The starting design is a 64-residue minibinder that lays two helices against a helical face of its target, an HPt domain-containing protein from Rhodospirillum rubrum.

Target: MGSRQETVADGDGVIEAVSARLADEYLRGAADDLVVMAAILHEMEADPDRHDVLLPEIFRLSHDIKGQGGSFGYDLMSRIGNNLCRYLEILEVPLSAGQLARLSLYLETMRAVLGNRLRGDGGTRGAHLLAELALTTPSAA

Starting design: MKEEFKKVLKLFIEVRDFVDSRADKINSPEEAKRYIEALRDLREMRKVLFELAKELEKEEEEEQ

Predicted structure:
Amino acid sequence: MGSRQETVADGDGVIEAVSARLADEYLRGAADDLVVMAAILHEMEADPDRHDVLLPEIFRLSHDIKGQGGSFGYDLMSRIGNNLCRYLEILEVPLSAGQLARLSLYLETMRAVLGNRLRGDGGTRGAHLLAELALTTPSAA
Amino acid sequence: MKEEFKKVLKLFIEVRDFVDSRADKINSPEEAKRYIEALRDLREMRKVLFELAKELEKEEEEEQ
């Protein structure tokens, strides 16, 4: 029996040996990031004068979401994170109520991805979430 | 080094579980703020663990 030292041909030694735990920590970490993002959005809703210091924190969270998902099989999360980063780059502070509502929509979309464990591109369900995100405009609501 | 990483990861998970258990017990804005700060700290620790896992993976590859 070749034991599970798994020759380095796989390139998965330590990561494979603990991979289920690290993937679980990715999911829990992403969920925690969304809790922090929600708290920041709540603060932004209450205080337009702080948008200039709070929006960069939203961007930093979004950048991590964009960067981490692919390593753990959540390409849809990375794609949403990238879309959010691009949206954030065009915003000027202070944000309008409609712009804050759109950030909340990104948050809810990512919560749906994590809650349903939509791996990869999320399939048909992922495509529907992306379509709903693209069609809903906070200013129209 | 592999066994040491597993121990560190297990301890991190215990700390994270404890922090998660406090969410339902928040009774004041001050406690909510401390909880959010704890989540930020866990986020930074988790990033370090992911980087260490990558470094250990590279070390095993170099050993053949």
């Amino acid at each position: 029996m070749g034991s599970r030292q798994e020759t380095v041909a796989d390139g998965d030694g330590v990561i494979e040996a603990v991979s289920a735990r690290l993937a679980d920590e990715y999911l829990r970490g992403a969920a925690d990031d969304l809790v922090v993002m929600a708290a920041i959005l709540h603060e932004m809703e209450a205080d337009p004068d702080r948008h200039d210091v709070l929006l960069p924190e939203i961007f930093r969270l979004s950048h991590d979401i964009k960067g981490q998902g692919g390593s753990f099989g959540y390409d849809l999360m990375s794609r949403i994170g990238n879309n959010l980063c691009r949206y954030l780059e065009i915003l000027e502070v202070p944000l309008s109520a409609g712009q804050l509502a759109r950030l909340s929509l990104y948050l809810e979309t990512m919560r749906a991805v994590l809650g349903n464990r939509l791996r990869g591109d999320g399939g048909t369900r992922g495509a529907h979430l992306l379509a709903e995100l693209a069609l809903t405009t906070p200013s129209a609501a | 080094m592999k066994e040491e990483f597993k121990k560190v990861l297990k301890l991190f998970i215990e700390v994270r579980d404890f922090v998660d258990s406090r969410a339902d017990k928040i009774n004041s804005p001050e406690e909510a703020k401390r909880y959010i700060e704890a989540l930020r700290d866990l986020r930074e620790m988790r990033k370090v663990l992911f980087e260490l896992a990558k470094e250990l993976e590279k070390e095993e590859e170099e050993e053949q």

The binder's first helix runs along the target from Val18 to Asp32. Its second helix covers much of that stretch and reaches on to the target's Val36, Ala39, Asp64 and Phe72. Every structure here is computed, and every effect comes from comparing predicted interfaces, so nothing has been measured. Each variant makes one change to the reference, the best design so far, which at first is the starting design.

Problem: The binder's Arg16, in the first helix, forms a salt bridge with the target's Glu25 and rests against the like-charged Arg28. What happens on changing arginine 16 to glutamate?

Solution: The change is predicted to be severely damaging, and the binder no longer docks in a reliable position. Glutamate might suit the target's Arg28, but it also puts a negative charge beside Glu25, and that repulsion is a likely cause.

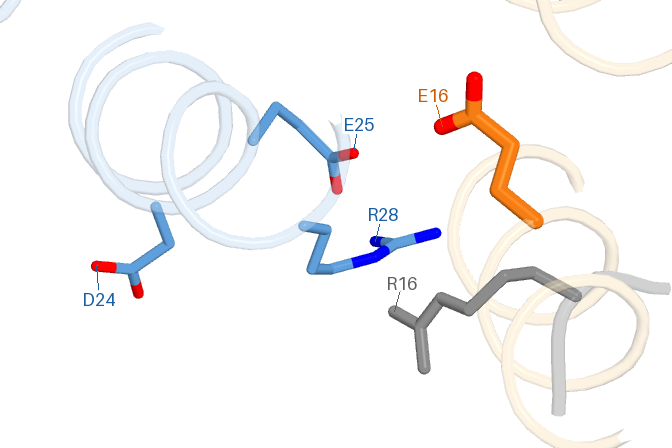
Arginine 16 to glutamate near the target's Asp24, Glu25 and Arg28, with the old side chain in gray, the new one in orange and target residues in blue. The close-ups each come from a single predicted structure, whose polar contacts are dashed; only those that persist from model to model count as bonds in the text.

Problem: The binder's own Glu57, late in the second helix, has no consistent contact with the target. What comes of changing glutamate 57 to leucine?

Solution: Leucine is predicted to be tolerated, with no real gain, so the reference stays. It meets the target's Ile15, while the binder's Ala53 replaces Leu9 in touching the target's Leu22. These small hydrophobic gains and losses may cancel.

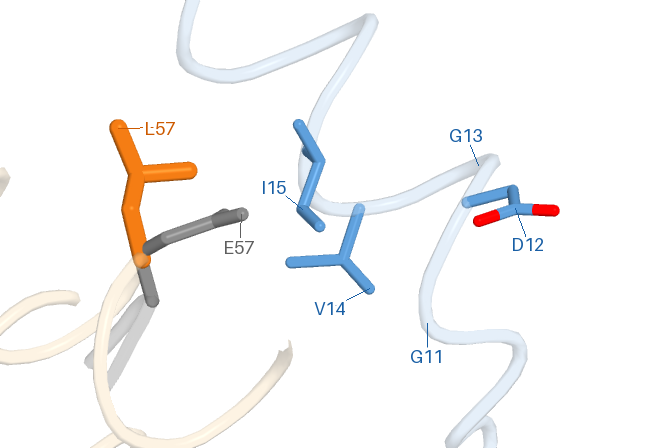
Glutamate 57 to leucine, with the target's Gly11 through Ile15.

Problem: In the second helix, the binder's Ile36 sits against the target's Val36 and Ala39. How does the design respond to changing isoleucine 36 to glutamine?

Solution: Heavy damage is predicted, with no dependable placement of the binder. This target patch is nonpolar, so it probably offers glutamine's amide no hydrogen-bond partners to replace water.

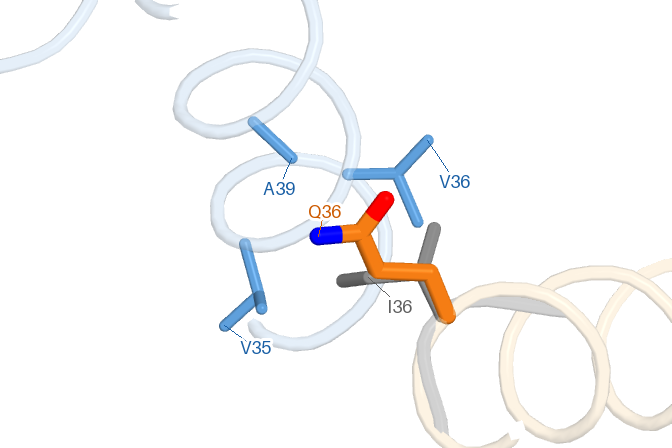
Isoleucine 36 to glutamine, overlaid on the reference pose by the target's Val35, Val36 and Ala39.

Problem: The binder's Asp20, in the first helix, lies close to another negative charge, the target's Asp32. What is the effect of changing aspartate 20 to glutamate?

Solution: This is predicted to be damaging. The longer side chain gains a salt bridge with the target's Arg28, but it also presses against Asp32. Crowding the acids together seems to cost more than the bridge returns.

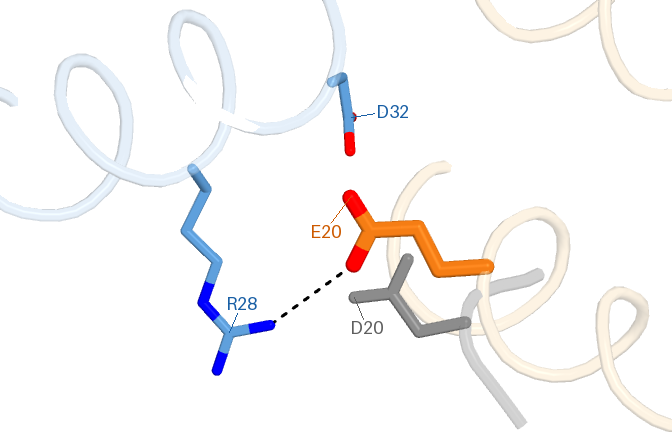
Aspartate 20 to glutamate, with the target's Arg28 and Asp32.

Problem: Near the start of the first helix, the binder's Phe5 leans on the target's Val18 and Leu22. How does changing phenylalanine 5 to tryptophan play out?

Solution: The larger ring is predicted to be damaging. It touches the same target residues, while the binder's Leu9 loses Leu22. Tryptophan may disturb the local packing without finding new surface to cover.

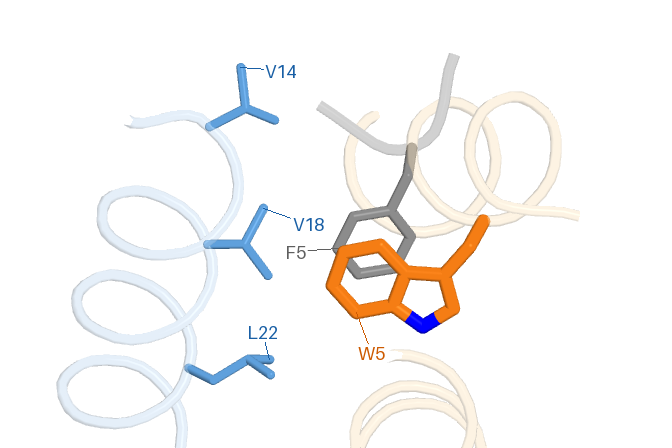
Phenylalanine 5 to tryptophan, beside the target's Val14, Val18 and Leu22.

Problem: The binder's Phe12, midway along the first helix, lies against the target's Glu25. What follows from changing phenylalanine 12 to isoleucine?

Solution: The prediction is for severe damage, and the binding position becomes uncertain. The contact with Glu25 hardly explains so large an effect. Perhaps the ring also braces the binder's helices in a way that a smaller side chain cannot.

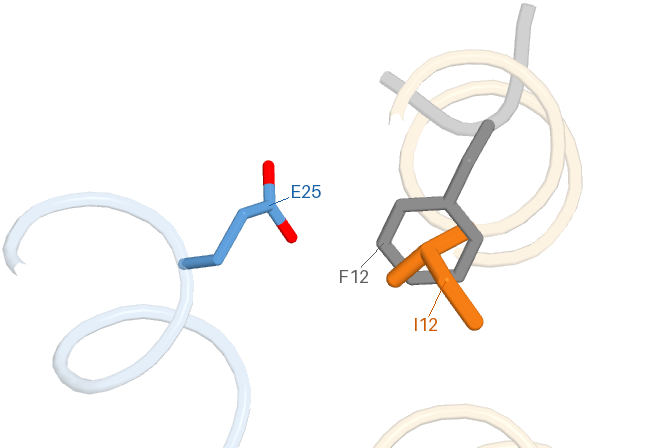
Phenylalanine 12 to isoleucine, next to the target's Glu25.

Problem: The binder's Glu60, near the end of the second helix, makes no lasting contact with the target. What does changing glutamate 60 to glutamine do?

Solution: It is predicted to be tolerated, performing about as well as the reference, which is retained. Glutamine only grazes the target's Ile15, so the charge at this outlying position appears to matter little.

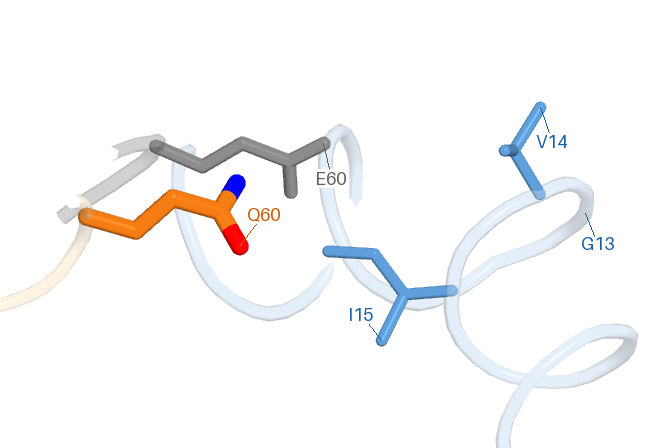
Glutamate 60 to glutamine, with the target's Gly13, Val14 and Ile15.

Problem: The binder's Leu39, in the second helix, nestles against the target's Asp32, Val35 and Val36. What happens on changing leucine 39 to threonine?

Solution: Threonine is predicted to be highly damaging, leaving no convincing complex. Being shorter and more polar, it probably cannot reproduce leucine's fit against the valines. It is also less at home in a helix.

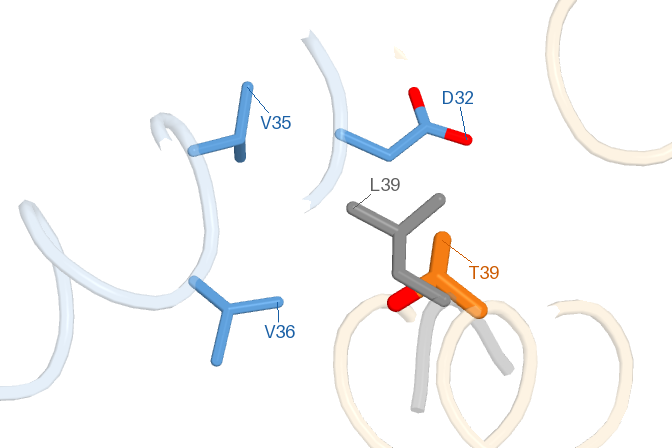
Leucine 39 to threonine, overlaid on the reference pose by the target's Asp32, Val35 and Val36.

Problem: From the second helix, the binder's Arg46 forms salt bridges with the target's Glu25 and Asp32, hydrogen-bonds to the Glu25 backbone, and lies against Glu25 and Gly29. How does changing arginine 46 to tyrosine turn out?

Solution: The variant has no reliable docking position, and the change is predicted to be very damaging. Tyrosine has no positive charge to offer the acids, and its rigid ring may fit poorly where glycine lets arginine approach the target's backbone.

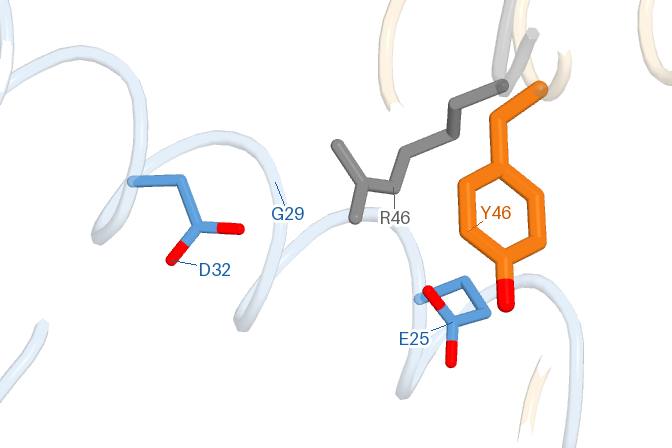
Arginine 46 to tyrosine, overlaid on the reference pose by the target's Glu25, Gly29 and Asp32.

Problem: Back at the binder's Phe12, which touches the target's Glu25, what comes of changing phenylalanine 12 to glycine?

Solution: Glycine is also predicted to be severely damaging, with the binder's placement unresolved. It removes the side chain and tends to loosen helices. Together with the isoleucine result, this suggests a need for the ring's size or shape.

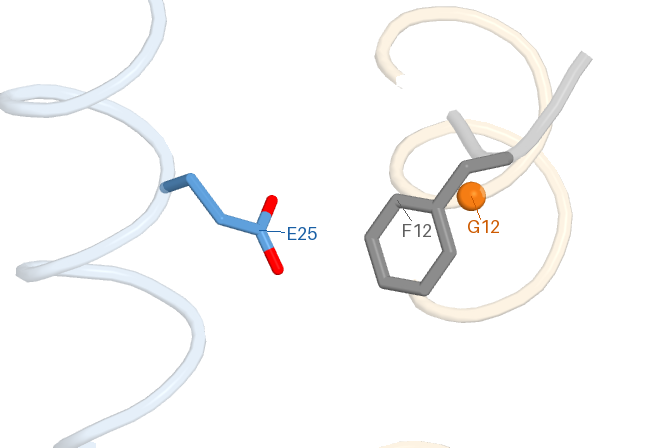
Phenylalanine 12 to glycine, next to the target's Glu25.

Problem: The binder's Leu39 covers the target's Asp32, Val35 and Val36. What is the effect of changing leucine 39 to phenylalanine?

Solution: Major damage is predicted, and no trustworthy binding arrangement emerges. Phenylalanine is hydrophobic but may be too bulky here. Since the smaller threonine also fares badly, the site seems to select for shape.

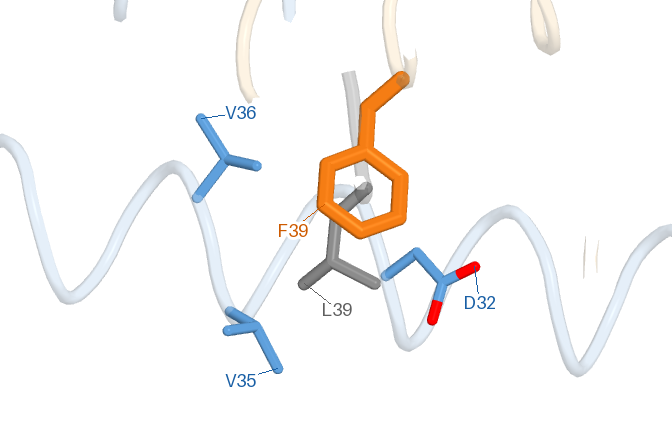
Leucine 39 to phenylalanine, with the target's Asp32, Val35 and Val36.

Problem: The binder's Leu56, late in the second helix, has no regular target partner. How does the design respond to changing leucine 56 to phenylalanine?

Solution: The swap is predicted to be tolerated but brings no benefit, and is not carried forward. The ring finds no steady partner either, which probably explains the indifference. Elsewhere, the binder's Arg46 stops packing against the target's Glu25, at no evident cost.

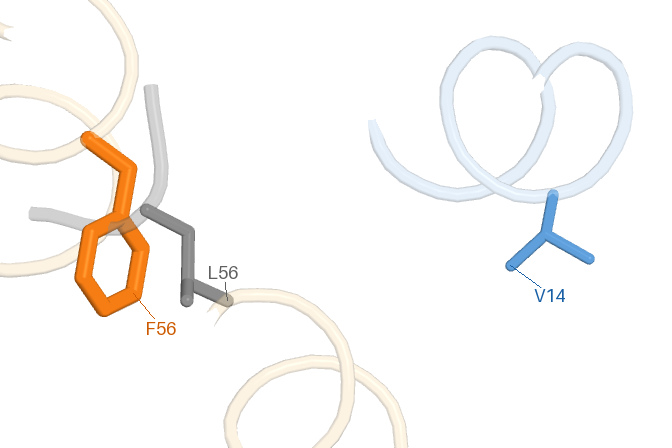
Leucine 56 to phenylalanine, with the target's Val14.

Problem: In the middle of the second helix, the binder's Arg43 makes salt bridges with the target's Asp33 and Asp64 and touches Leu61. What follows from changing arginine 43 to glutamate?

Solution: Reversing this charge is predicted to be severely damaging, and the binder finds no well-defined seat. An acid between the target's aspartates would be expected to turn attraction into repulsion.

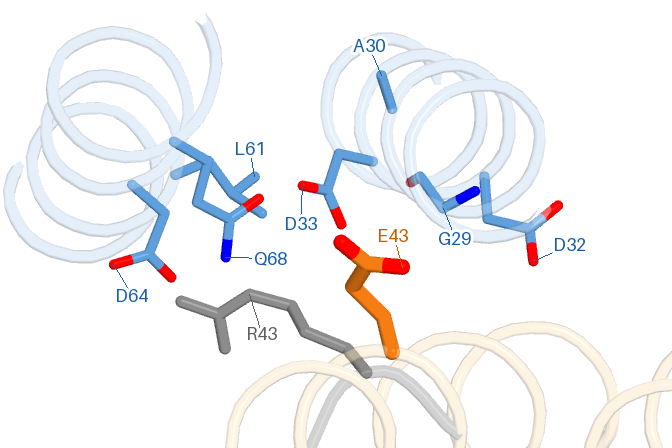
Arginine 43 to glutamate, overlaid on the reference pose among target residues including Asp33, Leu61 and Asp64.

Problem: The binder's Phe50, in the second helix, sits among the target's Leu22, Glu25, Tyr26 and Phe72. What does changing phenylalanine 50 to leucine do?

Solution: Though chemically modest, the change is predicted to be very damaging, leaving the docking in doubt. Leucine probably underfills this site and lacks the flat aromatic face that suits the target's Tyr26 and Phe72.

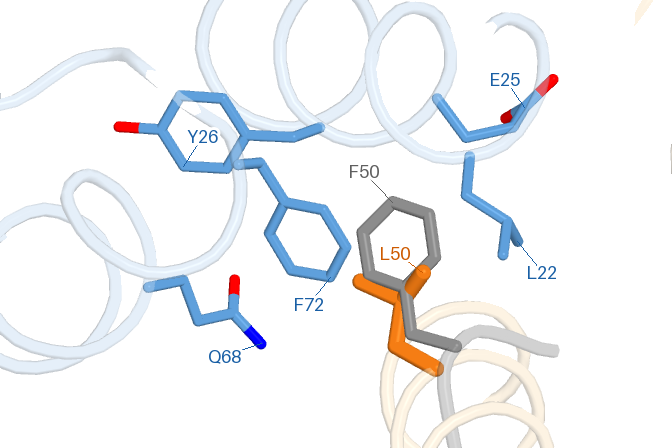
Phenylalanine 50 to leucine, with the target's Leu22, Glu25, Tyr26, Gln68 and Phe72.

Problem: The binder's Arg16 pairs with the target's Glu25 while lying against Arg28. How does changing arginine 16 to alanine turn out?

Solution: Alanine is predicted to be strongly advantageous, and this variant becomes the reference. Ala16 touches the target's Arg28 and hydrogen-bonds to it through the backbone, while the binder's Asp17 and Asp20 now form salt bridges with it. Removing a bulky positive neighbor probably frees Arg28 for these pairings, although the binder's Arg46 now lies near it. The old bridge to Glu25 appears dispensable, which suggests that glutamate's trouble here was its added negative charge.

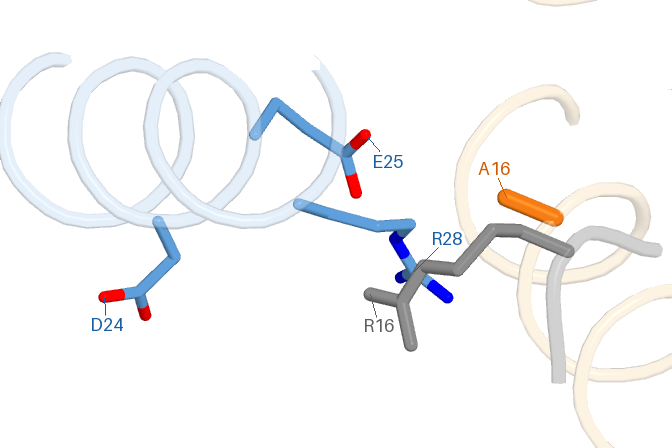
Arginine 16 to alanine, near the target's Asp24, Glu25 and Arg28.

Problem: In the new reference, the binder's Asp20 pairs with the target's Arg28 but remains close to Asp32. What happens on changing aspartate 20 to arginine?

Solution: This is predicted to be advantageous, and the variant takes over as the reference. Arg20 forms salt bridges with the target's Glu25 and Asp32 and lies against Arg28 and Asp32. The binder's Ala16 loses its contacts with Arg28, and Arg43 trades its bridge to the target's Asp33 for simple packing. Pairing with the acids seems to outweigh these losses and the like charge of Arg28, consistent with glutamate's poor showing here.

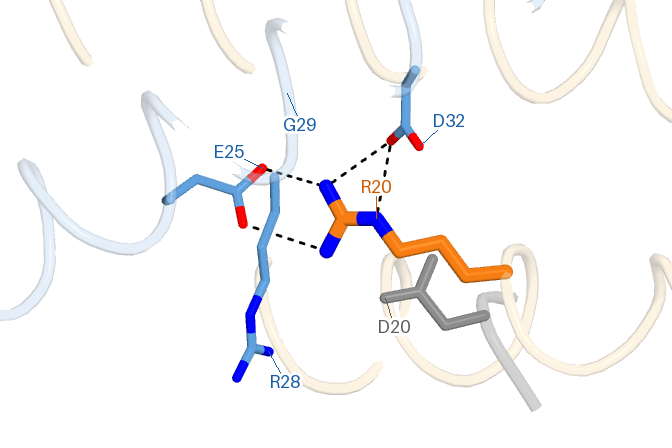
Aspartate 20 to arginine, with the target's Glu25, Arg28, Gly29 and Asp32.

The best design overall combines arginine 16 to alanine with aspartate 20 to arginine. Its modelled interface is confident and is predicted to be far better than the starting one.

Final design: MKEEFKKVLKLFIEVADFVRSRADKINSPEEAKRYIEALRDLREMRKVLFELAKELEKEEEEEQ

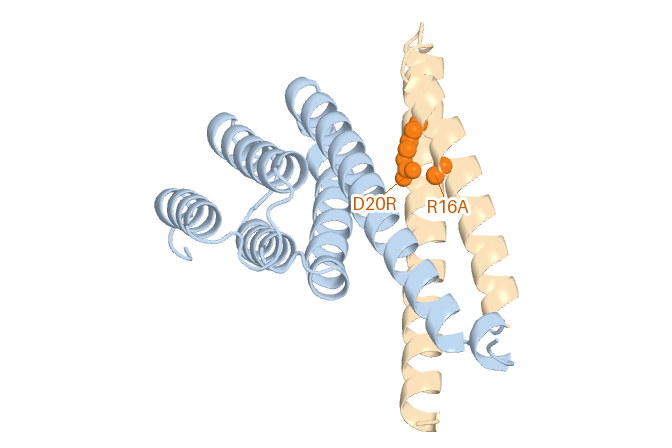
The final complex, with the target in pale blue, the binder in pale orange and the changed side chains as orange spheres.

For this target, the predictions favor positive side chains facing its acidic groups: the binder's Arg20 toward Glu25 and Asp32, Arg43 toward Asp64, and Arg46 toward Glu25 and Asp33. Beside the target's Arg28, they favor a small, neutral residue at binder position 16, with the binder's Asp17 supplying the opposite charge. Arg20 has been tested only alongside Ala16.

They also favor closely fitted hydrophobic residues: the binder's Ile36 and Leu39 on the patch around the target's Val36, Phe50 against Leu22, Tyr26 and Phe72, Phe5 on Val18, and Phe12 by Glu25. The substitutions tried at binder positions 56, 57 and 60 make little predicted difference. The changes to avoid are acids at binder positions 16, 20 and 43, tyrosine at 46, polar residues at 36 and 39, larger side chains at 5 and 39, and smaller ones at 12 and 50.